# Reworking a minibinder against a stress-response A/B barrel protein

The binder covers a surface where helices meet a beta strand, mixing aliphatic and aromatic side chains with polar groups and exposed backbone. This surface belongs to a stress-response A/B barrel domain-containing protein from Bacteroidota.

Target sequence: MKKVIIGFIKLKKDVNREQFEAFENRVSQYNVTLSSHERFKVLRTLEVMGNDHEAPLYDYIEIIDIHSLQAMYHHINHDDNLKQFIQEFTAFVEYSQFLTTESIVDVQEQVPISY

Starting binder, a helical design of 92 residues: SDEEMEELRGAFGGDEEKLRELIEALAEAEGYEPTEEELEELVNAVIDKIEEFKAENEDSDESLEELLEELLEFLESYIFFYVAIYGPQRRR

In silico complex, binder last:
Amino acid sequence: MKKVIIGFIKLKKDVNREQFEAFENRVSQYNVTLSSHERFKVLRTLEVMGNDHEAPLYDYIEIIDIHSLQAMYHHINHDDNLKQFIQEFTAFVEYSQFLTTESIVDVQEQVPISY
Amino acid sequence: SDEEMEELRGAFGGDEEKLRELIEALAEAEGYEPTEEELEELVNAVIDKIEEFKAENEDSDESLEELLEELLEFLESYIFFYVAIYGPQRRR
Repeated sequence: MKKVIIGFIKLKKDVNREQFEAFENRVSQYNVTLSSHERFKVLRTLEVMGNDHEAPLYDYIEIIDIHSLQAMYHHINHDDNLKQFIQEFTAFVEYSQFLTTESIVDVQEQVPISY
Repeated sequence: SDEEMEELRGAFGGDEEKLRELIEALAEAEGYEPTEEELEELVNAVIDKIEEFKAENEDSDESLEELLEELLEFLESYIFFYVAIYGPQRRR
């Protein structure tokens, strides 16, 4: 089963969002060099569908495709750069939750041959 | 460490006191001493994780030593998240 880490992030009030996004880009560039990580996406929430008067619960969502959870745990436990990034992360963040998930459905549109 | 592995062996066999010692050692490695309430919470959560691990590896070809090494890596990461990621959120 393919494993995916999903992080939900709410920033502290008054933190600079551009600085957070630049930080996320730097961390993502580093993480994809690790053998455990396949892909790293950071999504900015826009709006609650069907309800313009309700704010989204979270400011950002991270989606991290993982080759091996065991390898990821090993890196977290032994990579000083990851530990430093996590400390920097907590300085931006009011609340976060990270879930390990596994893909049960993964359907993709077939790419048209037009090039 | 050898000491953490011995504590894990005890915890794997159901020794709750060894489990508490392991959790305290893993948290101390992150520079944190859990409160009594946090320690109780962690003990209960890790017991559940150990039981899940046993069930998932019931038919494994791996040696006990290999399984315990995998479990230790998971628990180290689990405690790290609890202390480093979620600790600041709990303390606001």

Initially, the binder's fourth helix supplies most contacts, running from target Gln70 and Tyr73 past Ile86 to the strand at Tyr95 to Phe98. Every verdict on binding comes from a predicted score, and the structures too are computed, not measured. Each round modifies the running best, which is replaced only by a superior design.

## Round 1: E76Q+Y78F

E76Q+Y78F leaves the score about level. Binder Glu76 hydrogen-bonds to target Asn77, whereas glutamine rests against it. Neither ring at binder position 78 makes a lasting contact.

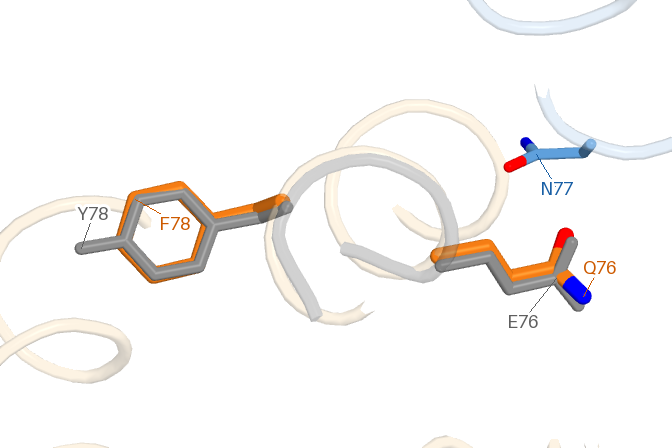
E76Q+Y78F near target Asn77, with old side chains gray, new ones orange and target residues blue. The close-ups each come from a single predicted structure, whose polar contacts are dashed; the discussion ignores those that don't recur across predictions.

## Round 2: N57F+F80W+P88A

The predicted effect of N57F+F80W+P88A is strongly negative. Beforehand, binder Phe80 lies against target Ile76, Lys83 and Ile86, while binder Asn57 and Pro88 have no steady partner. The variant cannot be placed reliably, so its contacts cannot identify the cause.

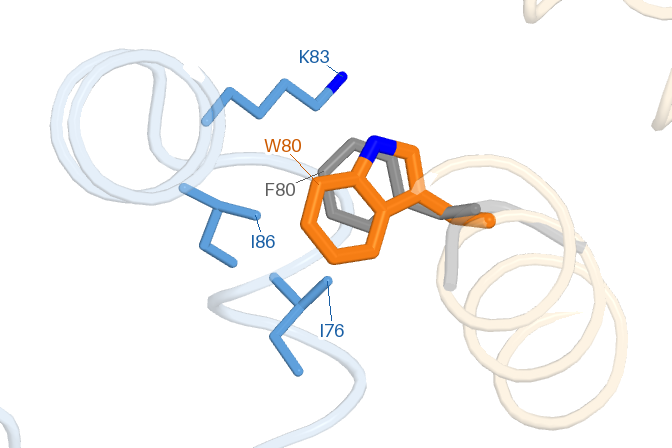
F80W beside target Ile76, Lys83 and Ile86.

## Round 3: F74I+Q89W+R92Y

F74I+Q89W+R92Y is far inferior by the score. In the running best, binder Phe74 meets target Tyr73, binder Gln89 hydrogen-bonds to target Ser96, and the binder's loop residue Arg92 grazes target Glu94. No trustworthy arrangement emerges for the variant, leaving the blame unassigned.

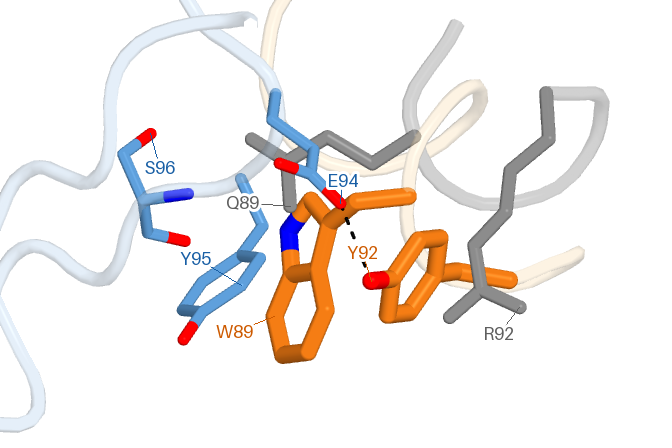
Q89W+R92Y with target Glu94, Tyr95 and Ser96.

## Round 4: K49L+S77G+F80W

K49L+S77G+F80W is superior by the score and becomes the running best. The larger ring of binder Trp80 keeps the phenylalanine's partners and adds target Gln87. Binder Ser77 had packed against target Tyr73, which glycine only brushes, and binder Leu49 now lightly touches target Leu69.

The binder's third helix also engages: Glu52 forms a salt bridge with target Lys3, Phe53 meets target Gln70, and Glu56 bonds to the backbone of target Met1. Binder Glu30 and Glu70 lose contacts. Removing the serine side chain may let the binder settle differently, though no substitution is tested alone.

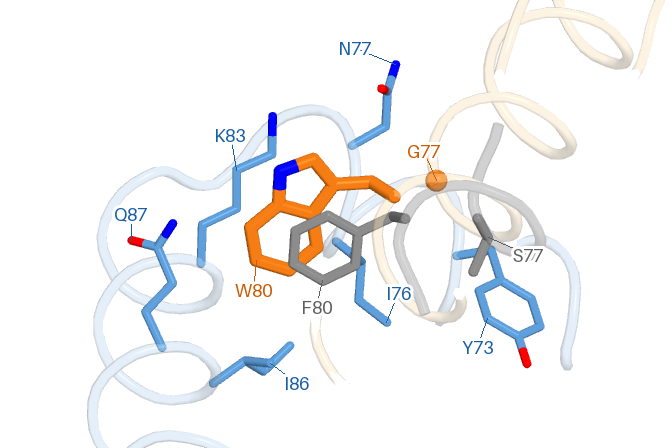
S77G+F80W among target Tyr73, Ile76, Asn77, Lys83, Ile86 and Gln87.

## Round 5: E76Q

E76Q alone has an essentially neutral predicted effect and is not kept. Both side chains hydrogen-bond to target Asn77, suggesting that this contact does not need a charge.

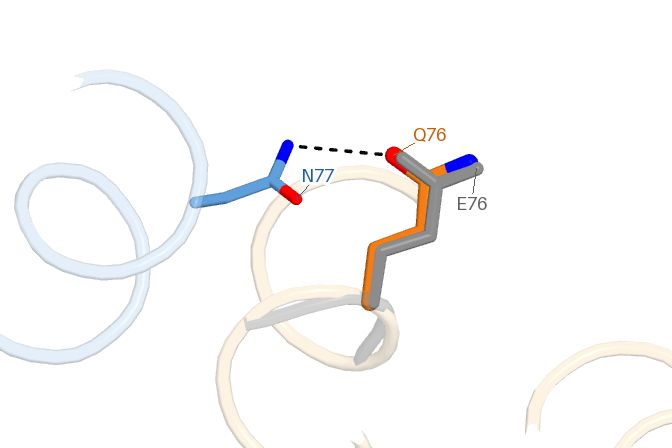
E76Q next to target Asn77.

## Round 6: I85K

With I85K, the predicted effect is sharply negative. Binder Ile85 nestles among target Ile86, Phe89 and Phe98. Lysine instead hydrogen-bonds to target Ser96, and binder Phe81 loses packing as well. A polar bond probably cannot repay the cost of bringing a charge to this hydrophobic patch.

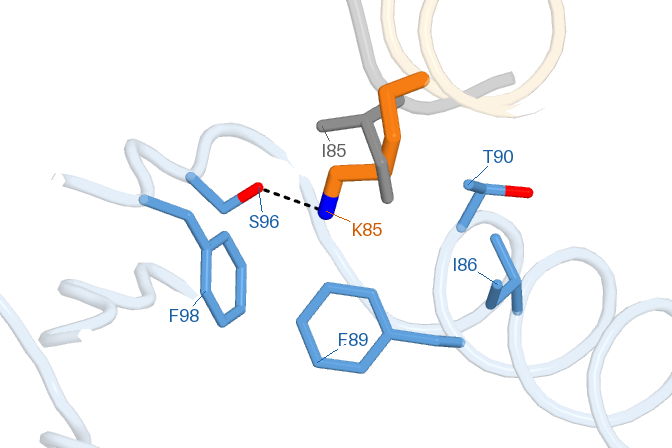
I85K with target Ile86, Phe89, Ser96 and Phe98.

## Round 7: F81Y+Q89D

By the score, F81Y+Q89D is much inferior. Binder Tyr81 keeps target Tyr73 but trades target Ile76 and Phe98 for Ile86. The shorter Asp89 loses the glutamine's hold on target Tyr95 and Ser96, and binder Ile85 and Tyr86 also let go of the strand. Either substitution could be responsible.

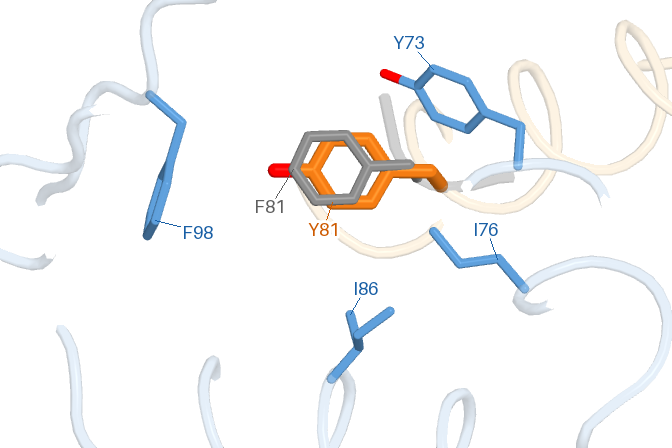
F81Y amid target Tyr73, Ile76, Ile86 and Phe98.

## Round 8: L49W+F74L

L49W+F74L has a large negative predicted effect. Binder Trp49 reaches target Tyr73, while binder position 74 gives up target Leu69 and Tyr73, keeping Gln70 and adding His74. Nearby hydrogen bonds rearrange, and the one from binder Asn57 to target Gln70 disappears. The bulky tryptophan may displace its neighbours, or leucine may fill the old ring's space poorly.

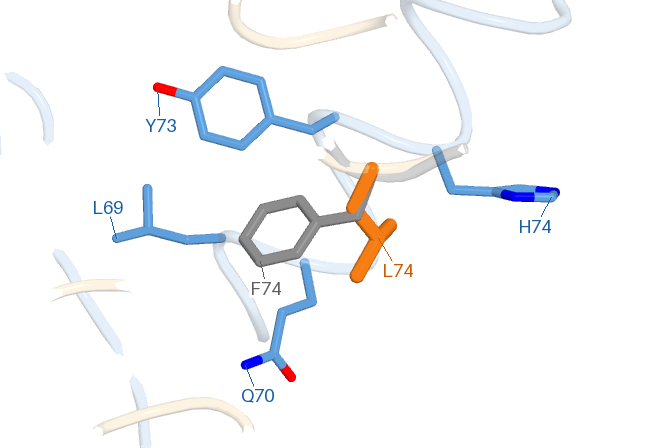
F74L with target Leu69, Gln70, Tyr73 and His74.

## Round 9: F81Y+Y86I

F81Y+Y86I roughly ties with the running best, which stays. Binder Tyr81 retains only target Tyr73, and binder position 86 loses target Gln97 and its bond to the Phe98 backbone. A new contact between binder Ile85 and target Thr90 may compensate. Because F81Y is tolerated here, Q89D becomes the likelier cause in round 7.

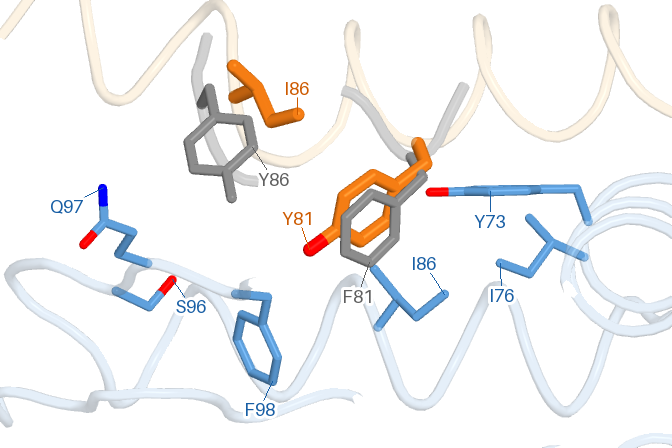
F81Y+Y86I near target Tyr73, Ile76, Gln97 and Phe98.

## Round 10: E76Q+G77S+Q89G

The design carrying E76Q+G77S+Q89G is far inferior by the score. Binder Ser77 gains a hydrogen bond to the backbone of target Tyr73, but binder Gln76 loses target Asn77, and Gly89 has no side chain to reach the strand. Since E76Q alone is neutral, suspicion falls on the other two.

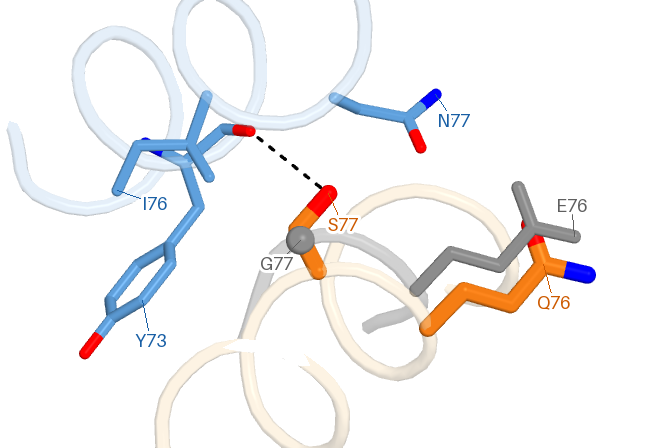
E76Q+G77S beside target Tyr73, Ile76 and Asn77.

## Round 11: E52Q+E56R+I85F

For E52Q+E56R+I85F, the predicted effect is heavily negative. The substitutions remove the charge that pairs with target Lys3, reverse the one near target Met1, and enlarge the side chain in the hydrophobic patch. Each could hurt, but the modelled complex is too uncertain to say which does.

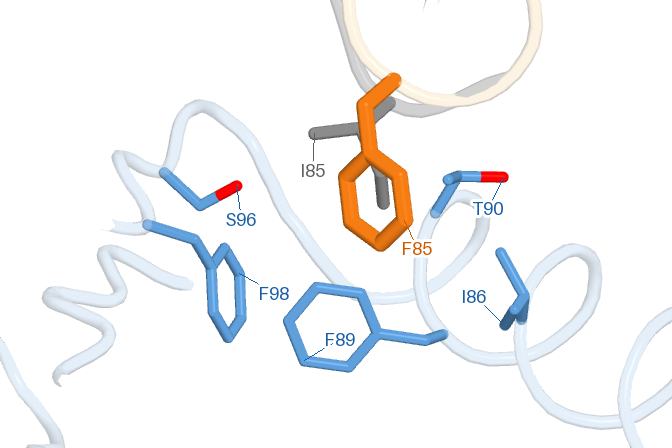
I85F with target Ile86, Phe89 and Phe98.

## Round 12: E73H+E76H+Q89R

E73H+E76H+Q89R is inferior by the score. Binder position 73 exchanges hydrogen bonds to target His74 and His78 for one to Asn77, which binder His76 hardly reaches. Binder Arg89 stays against target Tyr95 but bonds to the Glu94 backbone instead of Ser96. The new polar pairings seem to be poorer substitutes.

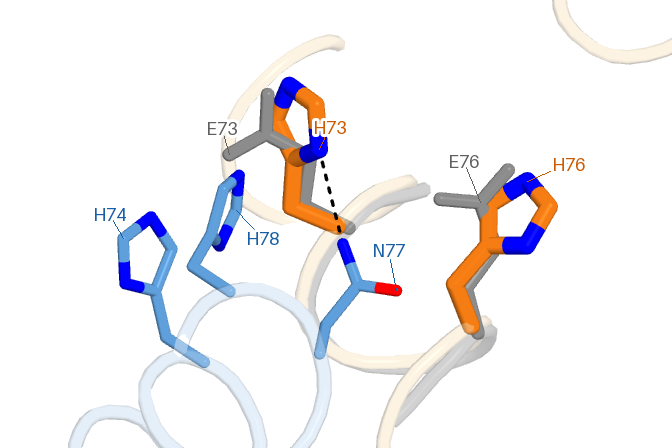
E73H+E76H facing target His74, Asn77 and His78.

## Round 13: N57F+Y78F+W80Y

A strongly negative predicted effect follows N57F+Y78F+W80Y. Binder Phe57 cannot keep the asparagine's hydrogen bond to target Gln70, while binder Phe78 still touches target Tyr73. Binder Tyr80 loses target Ile76 but hydrogen-bonds to Gln87. This round alone cannot separate their contributions.

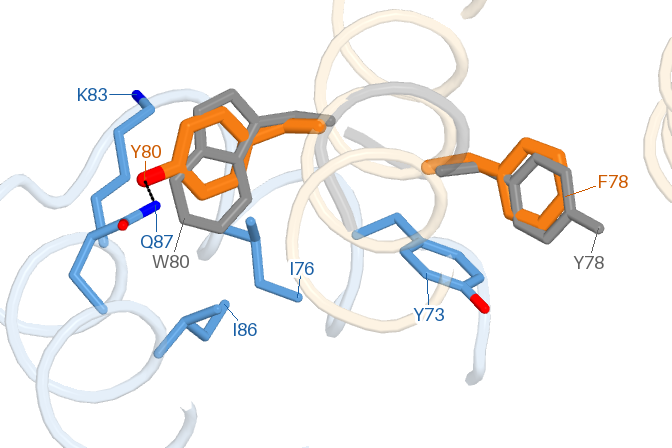
Y78F+W80Y with target Tyr73, Ile76, Lys83, Ile86 and Gln87.

## Round 14: F74M

The predicted effect of F74M is positive, and it is carried forward. Methionine touches the same target residues as phenylalanine: Leu69, Gln70 and Tyr73. Binder Leu49 now packs against target Tyr73, while binder Phe81 leaves it. The contacts do not clearly explain the gain, though a flexible, unbranched chain may fit more comfortably.

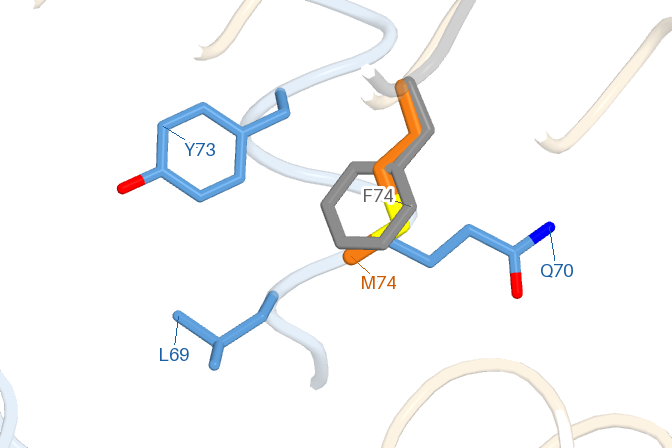
F74M against target Leu69, Gln70 and Tyr73.

## Round 15: D48F+E70D

D48F+E70D proves superior by the score and becomes the running best. Binder Asp48 had no stable contact, whereas phenylalanine lies against target Leu69 and Thr100. Binder position 70 only skims target Gln70 either way, and binder Glu56 moves its bond from the backbone of target Met1 to that of Leu69. Added hydrophobic packing is a plausible reason, although neither substitution is isolated.

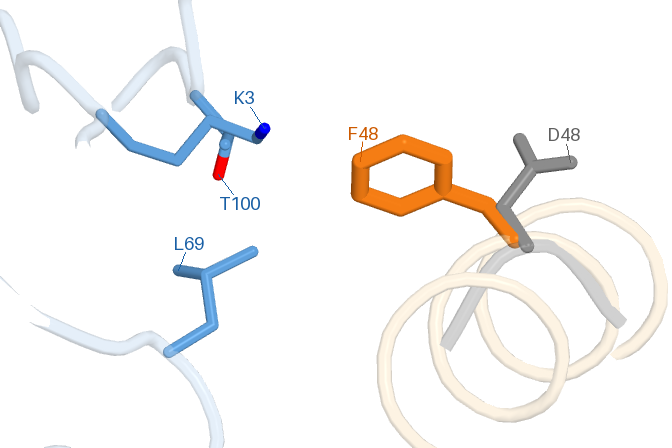
D48F near target Lys3, Leu69 and Thr100.

## Round 16: G77L

G77L makes the design far inferior by the score. Leucine presses against target Tyr73, Ile76 and Asn77, which glycine only grazed, but binder Leu49, Glu73 and Met74 each lose a contact. The larger side chain probably wedges the helices apart, so local packing comes at its neighbours' expense.

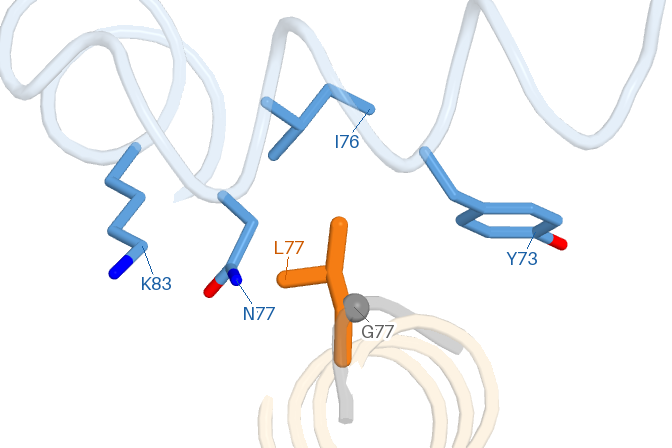
G77L with target Tyr73, Ile76 and Asn77.

## Round 17: L49F+Q89D

L49F+Q89D has a negative predicted effect. Binder Phe49 keeps target Tyr73 and adds Leu69, but binder Asp89 again loses target Tyr95 and Ser96. The repetition supports a role for glutamine's reach and amide group, without settling the value of L49F.

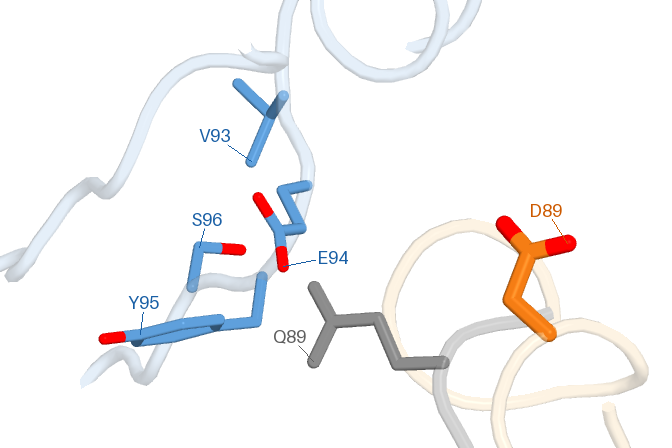
Q89D alongside target Val93, Glu94, Tyr95 and Ser96.

## Round 18: W80Y

W80Y makes little difference to the score and is not adopted. Tyrosine keeps target Lys83 and Ile86 and loses Ile76, as does binder Phe81. New hydrogen bonds to target Gln87 and the Lys83 backbone may offset this. That tolerance points toward N57F in round 13, although the backgrounds differ and Y78F may contribute.

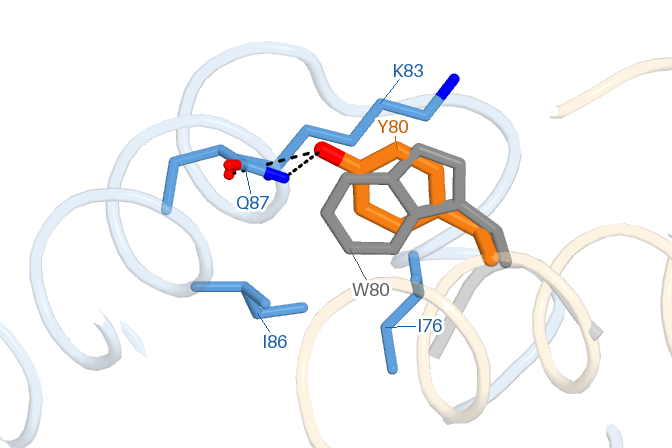
W80Y among target Ile76, Lys83, Ile86 and Gln87.

## The final design

The overall best comes from round 15. It carries D48F+K49L+E70D+F74M+S77G+F80W, is far superior to the start by the score, and has a confidently predicted interface.

Final sequence: SDEEMEELRGAFGGDEEKLRELIEALAEAEGYEPTEEELEELVNAVIFLIEEFKAENEDSDESLEELLEDLLEMLEGYIWFYVAIYGPQRRR

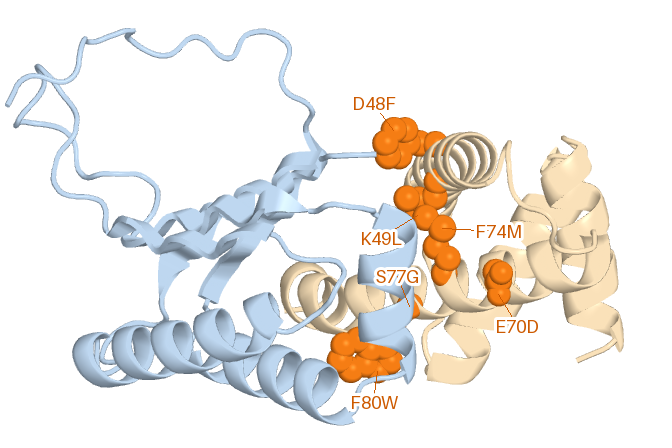
The final complex, with the target pale blue, the binder pale orange and side chains that differ from the start as orange spheres.

## What this target wants from a binder

The predictions favor hydrophobic coverage from two binder helices. Binder Phe48, Leu49 and Met74 cover the area around target Leu69 and Tyr73. Tryptophan or tyrosine suits binder position 80, against target Lys83 and Ile86, while aromatic Phe81 and aliphatic Ile85 on the binder reach target Phe98. Binder position 77 appears best kept tiny, as glycine.

Around this core, the predictions favor binder Gln89 bonding to target Ser96. With less direct evidence, they also favor binder Glu52 opposite target Lys3, binder Asn57 opposite target Gln70, and binder Glu73 opposite target His74 and His78. Binder position 76 accepts glutamate or glutamine.

The clearest things to avoid on the binder are lysine at 85 and bulk at 77. Replacing Gln89 also looks risky, since every combination that does so is inferior by the score.